Interviewer: The target is small ribosomal subunit protein bS20: MPNIKSVIKDVKRSRQRQLRNQAAKSQIKTFVKKARTVIADTTADQATVTTTVSKTVSVIDKAWKRGIIHKNAANRRKSRLQKRVNAAKAAATA

The starting design is a 68-residue minibinder: PSESEEERERRRRMRKFLRRLEDILEELIDILEERKENTSSEEEKGWVRAVIQMLKNWLEIVRAFLLQ

Predicted structure:
Amino acid sequence: MPNIKSVIKDVKRSRQRQLRNQAAKSQIKTFVKKARTVIADTTADQATVTTTVSKTVSVIDKAWKRGIIHKNAANRRKSRLQKRVNAAKAAATA
Amino acid sequence: PSESEEERERRRRMRKFLRRLEDILEELIDILEERKENTSSEEEKGWVRAVIQMLKNWLEIVRAFLLQ
Repeated sequence: MPNIKSVIKDVKRSRQRQLRNQAAKSQIKTFVKKARTVIADTTADQATVTTTVSKTVSVIDKAWKRGIIHKNAANRRKSRLQKRVNAAKAAATA
Repeated sequence: PSESEEERERRRRMRKFLRRLEDILEELIDILEERKENTSSEEEKGWVRAVIQMLKNWLEIVRAFLLQ
């Protein structure tokens, strides 16, 4: 007879991974829906739009980095992001 | 062991997630571009442009990961 305790543990581990993935997808979906609503709302002011978009990006970034934090890509992405932010500031000032 | 096959499947799911994220960022940018075009307020155009640029910076990072 197969080891029932081992089979139960395997099912539990697979279900836990599925639940974590579903929770992350659900959180992202919720914040994206909110961002769409807020940025389309012409009565929403700058502070509301900026905060909502920044929070949505933060939620997505955290979910993403949980899967890839151990790669050197994070350092490269930070450097490229900073260069783009600096360029955007220069363009906005002009 | 064939952990590489499970790792390969996880990588495929990550790429699918990143492509969906790319689509989301493009959609948010499109909505903001439309808002920018429909306003006569130069103040609103200014801050909307800044938010669009923040999203475009993020989009570029996502696209760089997809090329890997």

Where do they meet?

Designer: Along a mostly helical face of the target. Binder helix 1 reaches target I28, V32, R36, I39 and the loop from D41 to A44. Helix 2 follows target V49, V53, V57 and D61, and both helices touch target W64. All structures and binding outcomes here are computed, and none is measured.

Interviewer: Take W47T, V62Y and F65I. Binder W47 rests on target D45, Q46 and V49, V62 on target W64, and F65 on target W64, I68 and A73. Is predicted binding tightened or loosened?

Designer: Loosened, by the look of it. The variant has no reliable placement. Losing two aromatic side chains may matter, but no mutation is isolated.

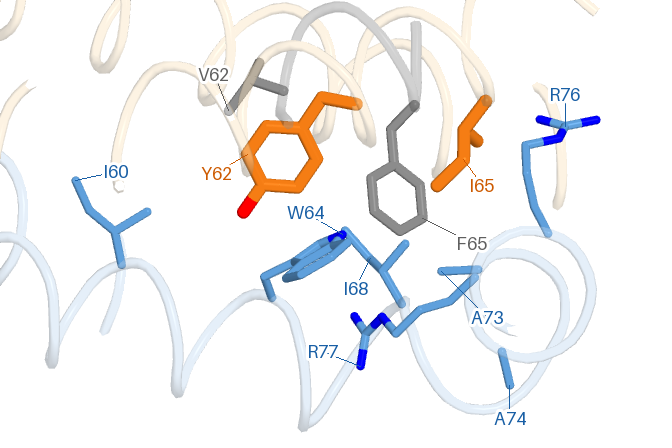
Binder F65I and V62Y near target W64, I68 and A73, with old side chains gray, new ones orange and target residues blue. Only one of the repeated predictions is pictured each time, with dashes for its possible hydrogen bonds; the text follows the consensus of the predictions, so the two can differ.

Interviewer: F65L alone replaces that ring beside target W64. Is this a worse binder than the current lead, still the starting design?

Designer: Yes, it is predicted to bind worse. Its contacts are uncertain, but leucine is also hydrophobic, so the ring's size or shape probably counts.

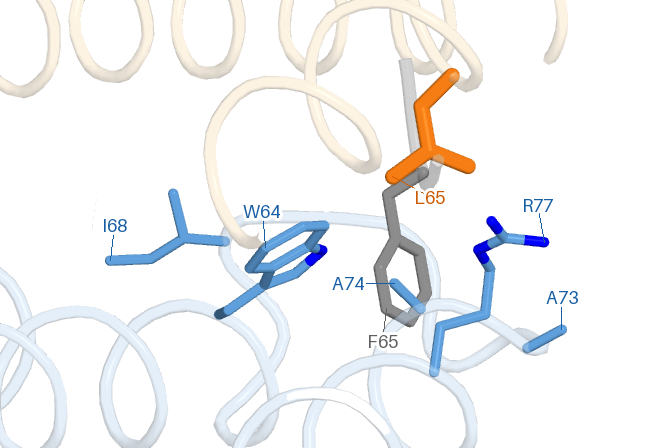
Binder F65L near target W64, I68 and A73.

Interviewer: I31V shortens a helix 1 residue touching target I39 and A40. Does this variant retain less affinity?

Designer: Yes, less is predicted. Valine has one carbon fewer and may fit less snugly among these neighbors, though its placement is unresolved.

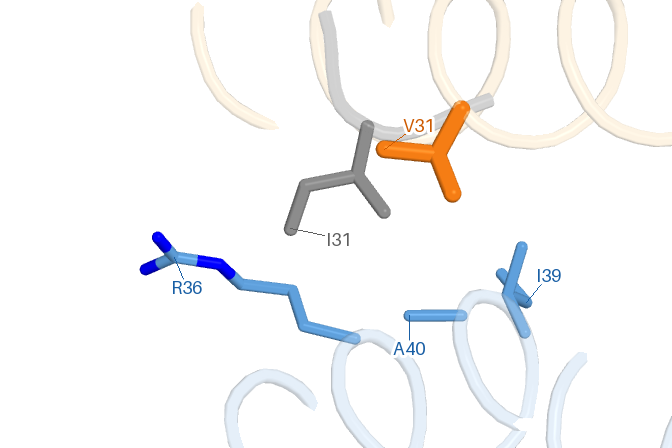
Binder I31V near target R36, I39 and A40.

Interviewer: Binder E27 forms a salt bridge with target R36, L28 touches target R36 and I39, and R35 hydrogen-bonds to the target backbone at D41 and A44. Do E27R, L28A and R35A tighten or loosen binding?

Designer: They loosen it greatly in the prediction, leaving no trustworthy pose. Arginine could repel target R36, while the alanines would remove packing and side-chain hydrogen bonds.

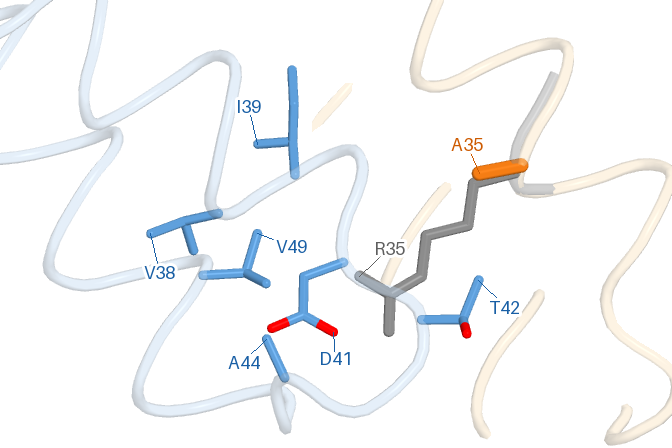
Binder R35A, overlaid on the lead's pose, near target D41, T42 and A44.

Interviewer: W47R replaces the helix 2 tryptophan lying against target D45, Q46 and V49. Is the binder worse for it?

Designer: Yes, modelled binding is worse. Arginine might seem to suit target D45, but no dependable contacts emerge. The broad ring probably covers this patch better.

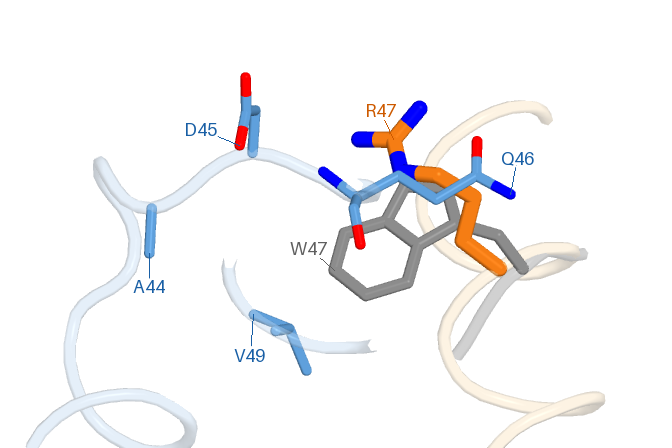
Binder W47R, overlaid on the lead's pose, near target D45, Q46 and V49.

Interviewer: E27D and I31E alter the partners of target R36, I39 and A40, while N57D changes a residue just grazing target V85. Does the combination retain less affinity?

Designer: Yes, it is expected to retain less. The geometry is unsettled, but putting a charge against hydrophobic target I39 is a plausible cost.

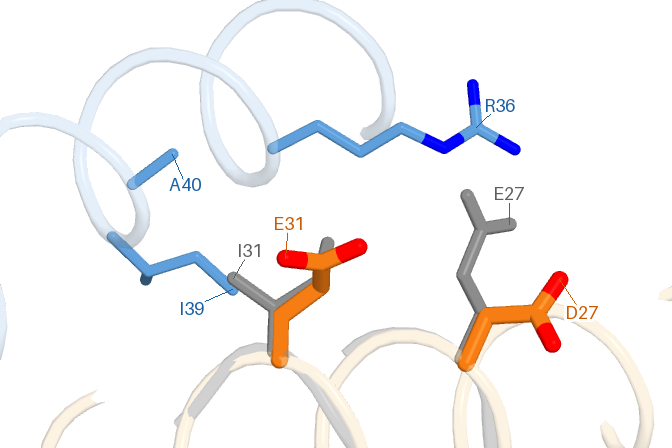
Binder I31E and E27D, overlaid on the lead's pose, near target R36, I39 and A40.

Interviewer: Binder V51, in helix 2, touches target V53. With V51E, is binding tightened or loosened?

Designer: Seemingly neither, by the prediction, so the current lead stays. The glutamate lies against target T50 and hydrogen-bonds to it, perhaps offsetting the lost hydrophobic contact.

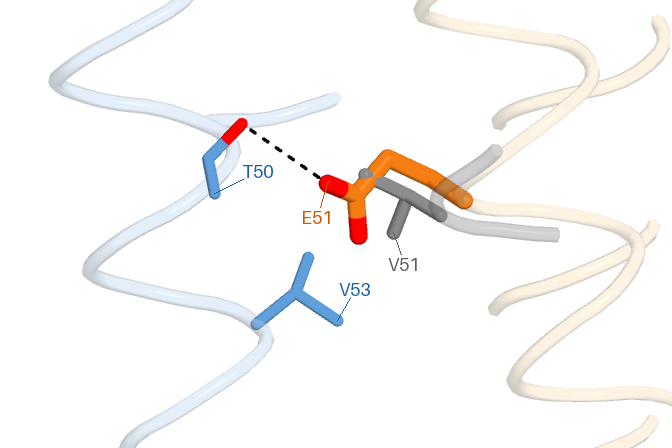
Binder V51E near target T50 and V53.

Interviewer: W47Q, W58N and F65W come together. Binder W58 lies across target V57, D61 and W64, between the rings touching target V49 and I68. Is this a worse binder?

Designer: Yes, it is computed to bind worse, with no clear pose. Two rings give way to smaller polar groups and another grows, and any of these could disturb packing.

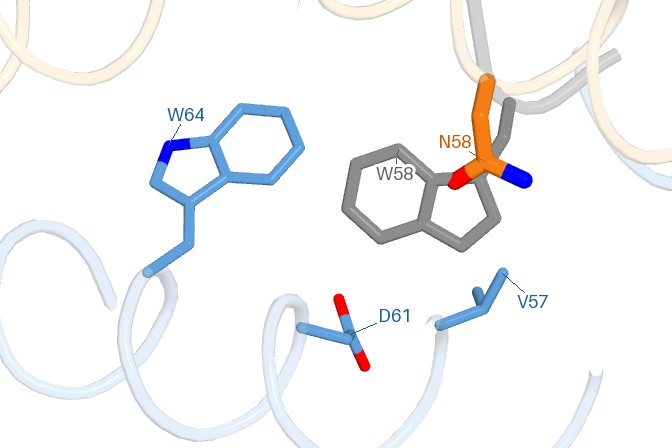
Binder W58N, overlaid on the lead's pose, near target V57, D61 and W64.

Interviewer: E27M replaces the glutamate paired with target R36. Does this variant keep less affinity than the current lead?

Designer: Yes, far less is predicted. Its contacts are unknown, but methionine offers similar length without charge, which suggests the salt bridge matters.

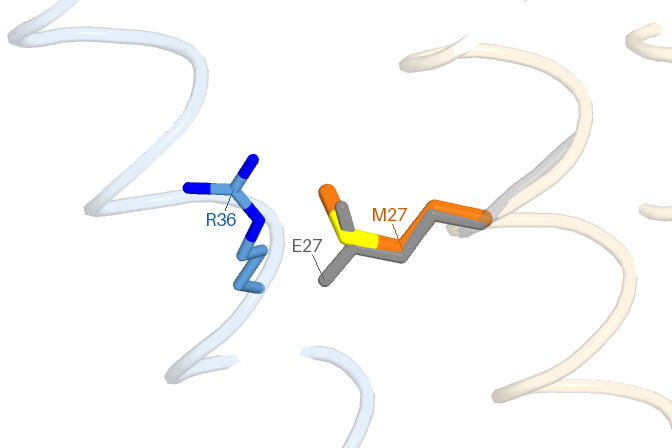
Binder E27M, overlaid on the lead's pose, near target R36.

Interviewer: R35Y changes the arginine that bonds to the target's loop backbone and touches its T42. Tighter or looser?

Designer: Much looser, as modelled, and the variant cannot be placed reliably. Arginine can donate hydrogen bonds to several backbone carbonyls at once, which a rigid tyrosine probably cannot match.

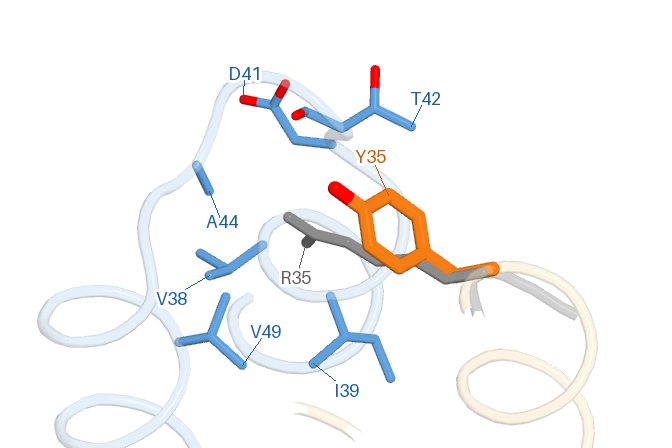
Binder R35Y, overlaid on the lead's pose, near target D41, T42 and A44.

Interviewer: Consider I31Y, Q53H and I61Q. Binder I31 meets target I39 and A40, Q53 has no consistent partner, and I61 meets target W64 and L81. Is binding worse afterward?

Designer: Yes, far worse in the prediction. Without a firm pose, I can only suggest crowding by tyrosine or poorer hydrophobic packing by glutamine.

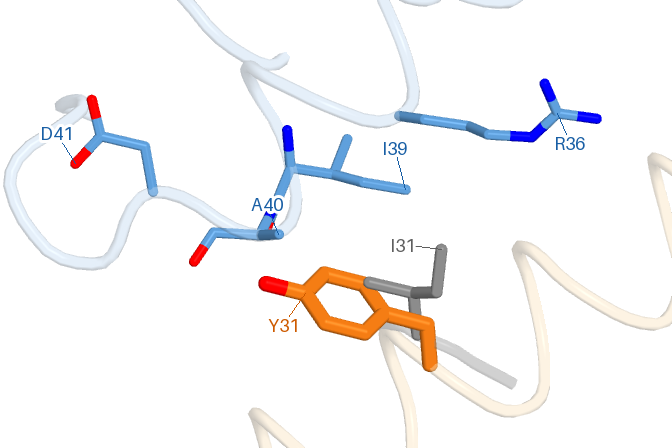
Binder I31Y, overlaid on the lead's pose, near target R36, I39 and A40.

Interviewer: Now F17A, E60K and F65Q. Binder F17 touches target I28 and W64, E60 makes no lasting contact, and F65 also meets target W64. Is less affinity retained?

Designer: Yes, computed affinity falls. The new contacts are unclear, but removing two rings from around target W64 could explain it.

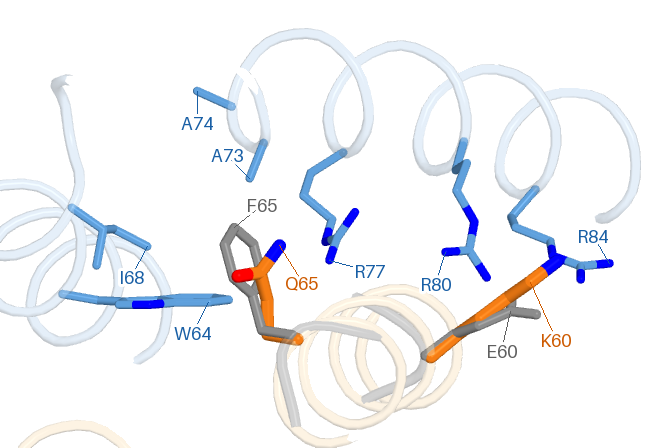
Binder F65Q and E60K, overlaid on the lead's pose, near target W64, I68, R77 and R80.

Interviewer: With I31E alone, replacing the isoleucine against target I39 and A40, is binding tightened or loosened?

Designer: Loosened, the prediction suggests. No pose is secure, but this patch probably cannot repay the cost of stripping water from a carboxylate.

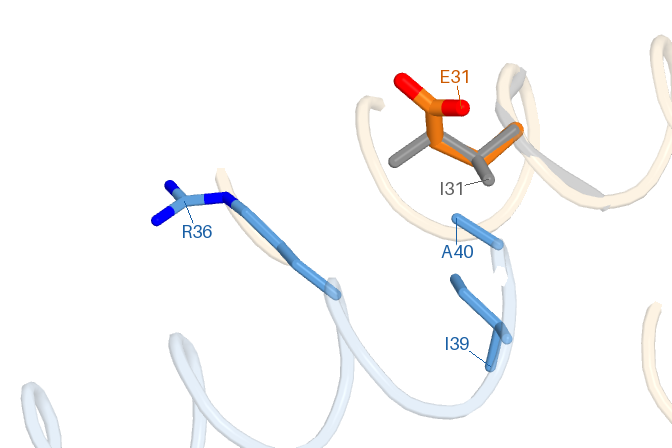
Binder I31E, overlaid on the lead's pose, near target R36, I39 and A40.

Interviewer: L28G, R35M and F65W change residues touching the target's I39, loop and W64, respectively. Is the result a worse binder?

Designer: Yes, it is expected to bind worse, and its placement is doubtful. Glycine may destabilize helix 1, and methionine lacks arginine's hydrogen-bond donors, but the effects cannot be separated.

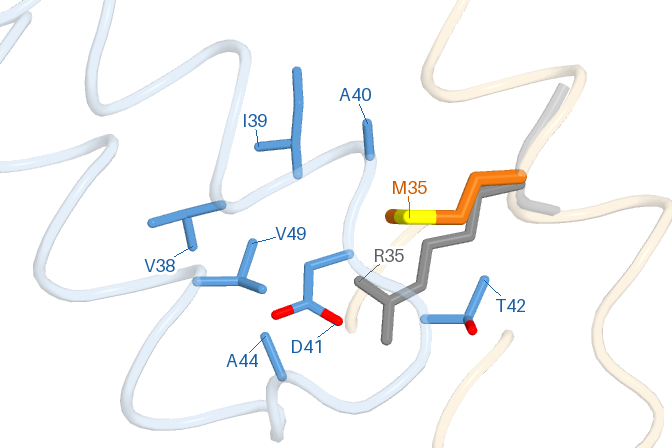
Binder R35M, overlaid on the lead's pose, near target D41, T42 and A44.

Interviewer: W58Y swaps the ring lying over target V57, D61 and W64. Does this variant retain less affinity?

Designer: No, it is predicted to hold far more, and it becomes the current lead. Tyrosine still touches target V57 and W64 and now hydrogen-bonds to target D61, although binder F65 loses contact with target I68. Giving that aspartate a polar partner is the likely gain.

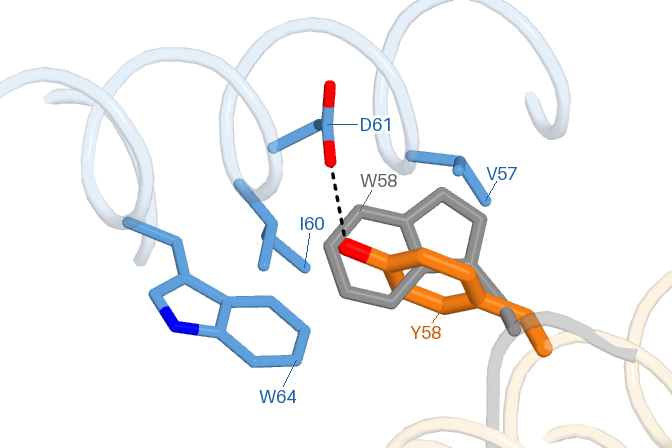
Binder W58Y near target V57, D61 and W64.

Interviewer: On that lead come R10Y, F17L and Y58K. Binder R10 touches target K71, F17 touches target I28 and W64, and Y58 bonds to target D61. Is binding tightened or loosened?

Designer: Greatly loosened, as computed. With no credible pose, contacts cannot explain it. Losing two rings beside target W64 may contribute, but no single mutation can be blamed.

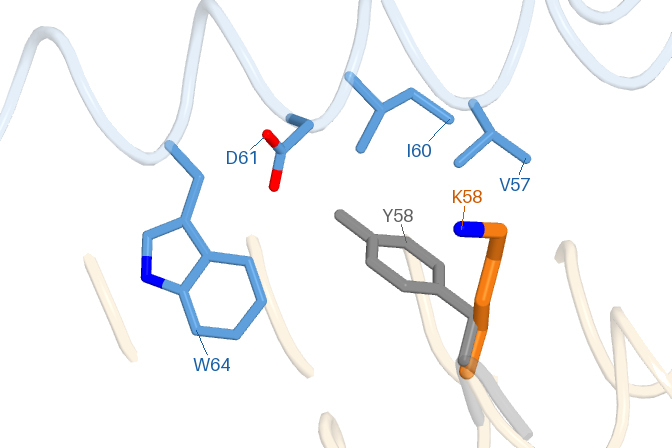
Binder Y58K, overlaid on the lead's pose, near target V57, D61 and W64.

Interviewer: What about E27D, I31V and Y58K? Binder E27 pairs with target R36, I31 touches target I39 and A40, and Y58 meets target V57, D61 and W64. Is this worse than the current lead?

Designer: No, it is predicted to bind better, and all three mutations carry forward. Binder D27 keeps the salt bridge to target R36, V31 keeps target I39, and K58 trades ring packing for a salt bridge to target D61. Binder F17 gains target A63, while binder L28 loses target A35 and I39.

The new charge pair may help, but it is not isolated. I31V fares worse alone and Y58K also appears in a much poorer variant, so context seems to matter.

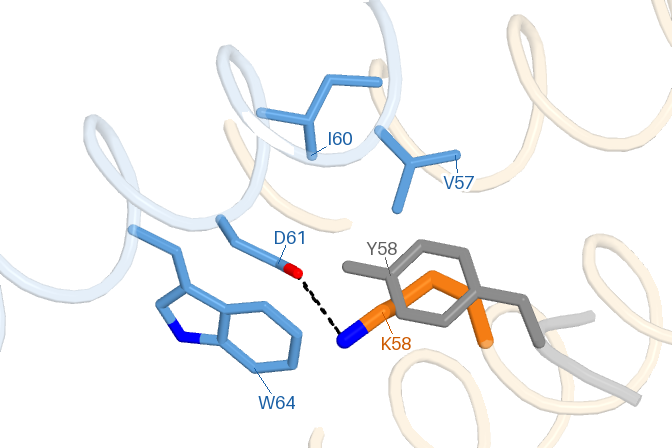
Binder Y58K near target V57, I60, D61 and W64.

Interviewer: Take L32M, R35Y and V62Q. Binder L32 touches target I39, R35 bonds to the target backbone at I39, D41 and A44, and V62 touches target W64. Does the variant retain less affinity?

Designer: Yes, far less is predicted, so the current lead stays. The arrangement is uncertain, but R35Y alone is also very costly, making lost backbone bonds a likely contributor.

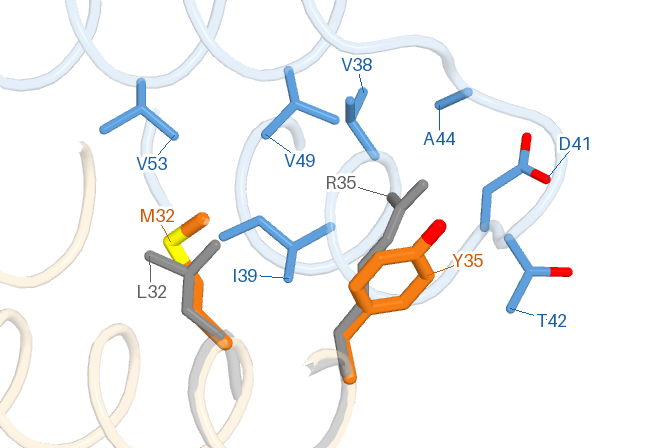
Binder R35Y and L32M, overlaid on the lead's pose, near target I39, D41 and A44.

Interviewer: Which design is best overall?

Designer: The one carrying E27D, I31V and W58K relative to the start. It has a confidently modelled interface and far better predicted binding than the starting design: PSESEEERERRRRMRKFLRRLEDILEDLIDVLEERKENTSSEEEKGWVRAVIQMLKNKLEIVRAFLLQ

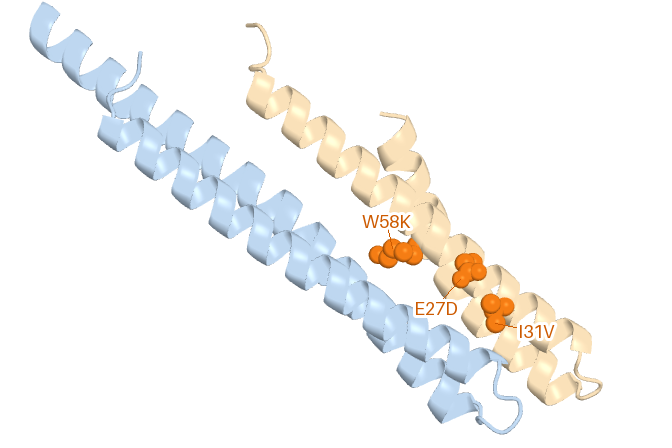
The final complex, with the target pale blue, the binder pale orange and side chains that differ from the start as orange spheres.

Interviewer: What does this target want from a binder?

Designer: The predictions favor three polar anchors on the binder: an acid at 27 for target R36, arginine at 35 for the target's loop backbone, and a partner at 58 for target D61, either tyrosine or, alongside D27 and V31, lysine.

Around these, they favor hydrophobic packing. Binder F17, L18, I61, V62 and F65 surround target W64, binder W47 covers target D45, Q46 and V49, and aliphatic side chains at 31 and 32 meet target I39. Binder V51, M54 and L55 gather at target V53, though 51 tolerates glutamate. They argue against removing the charge at 27, putting an acid at 31, replacing the arginine at 35, or giving up the rings at 47 and 65.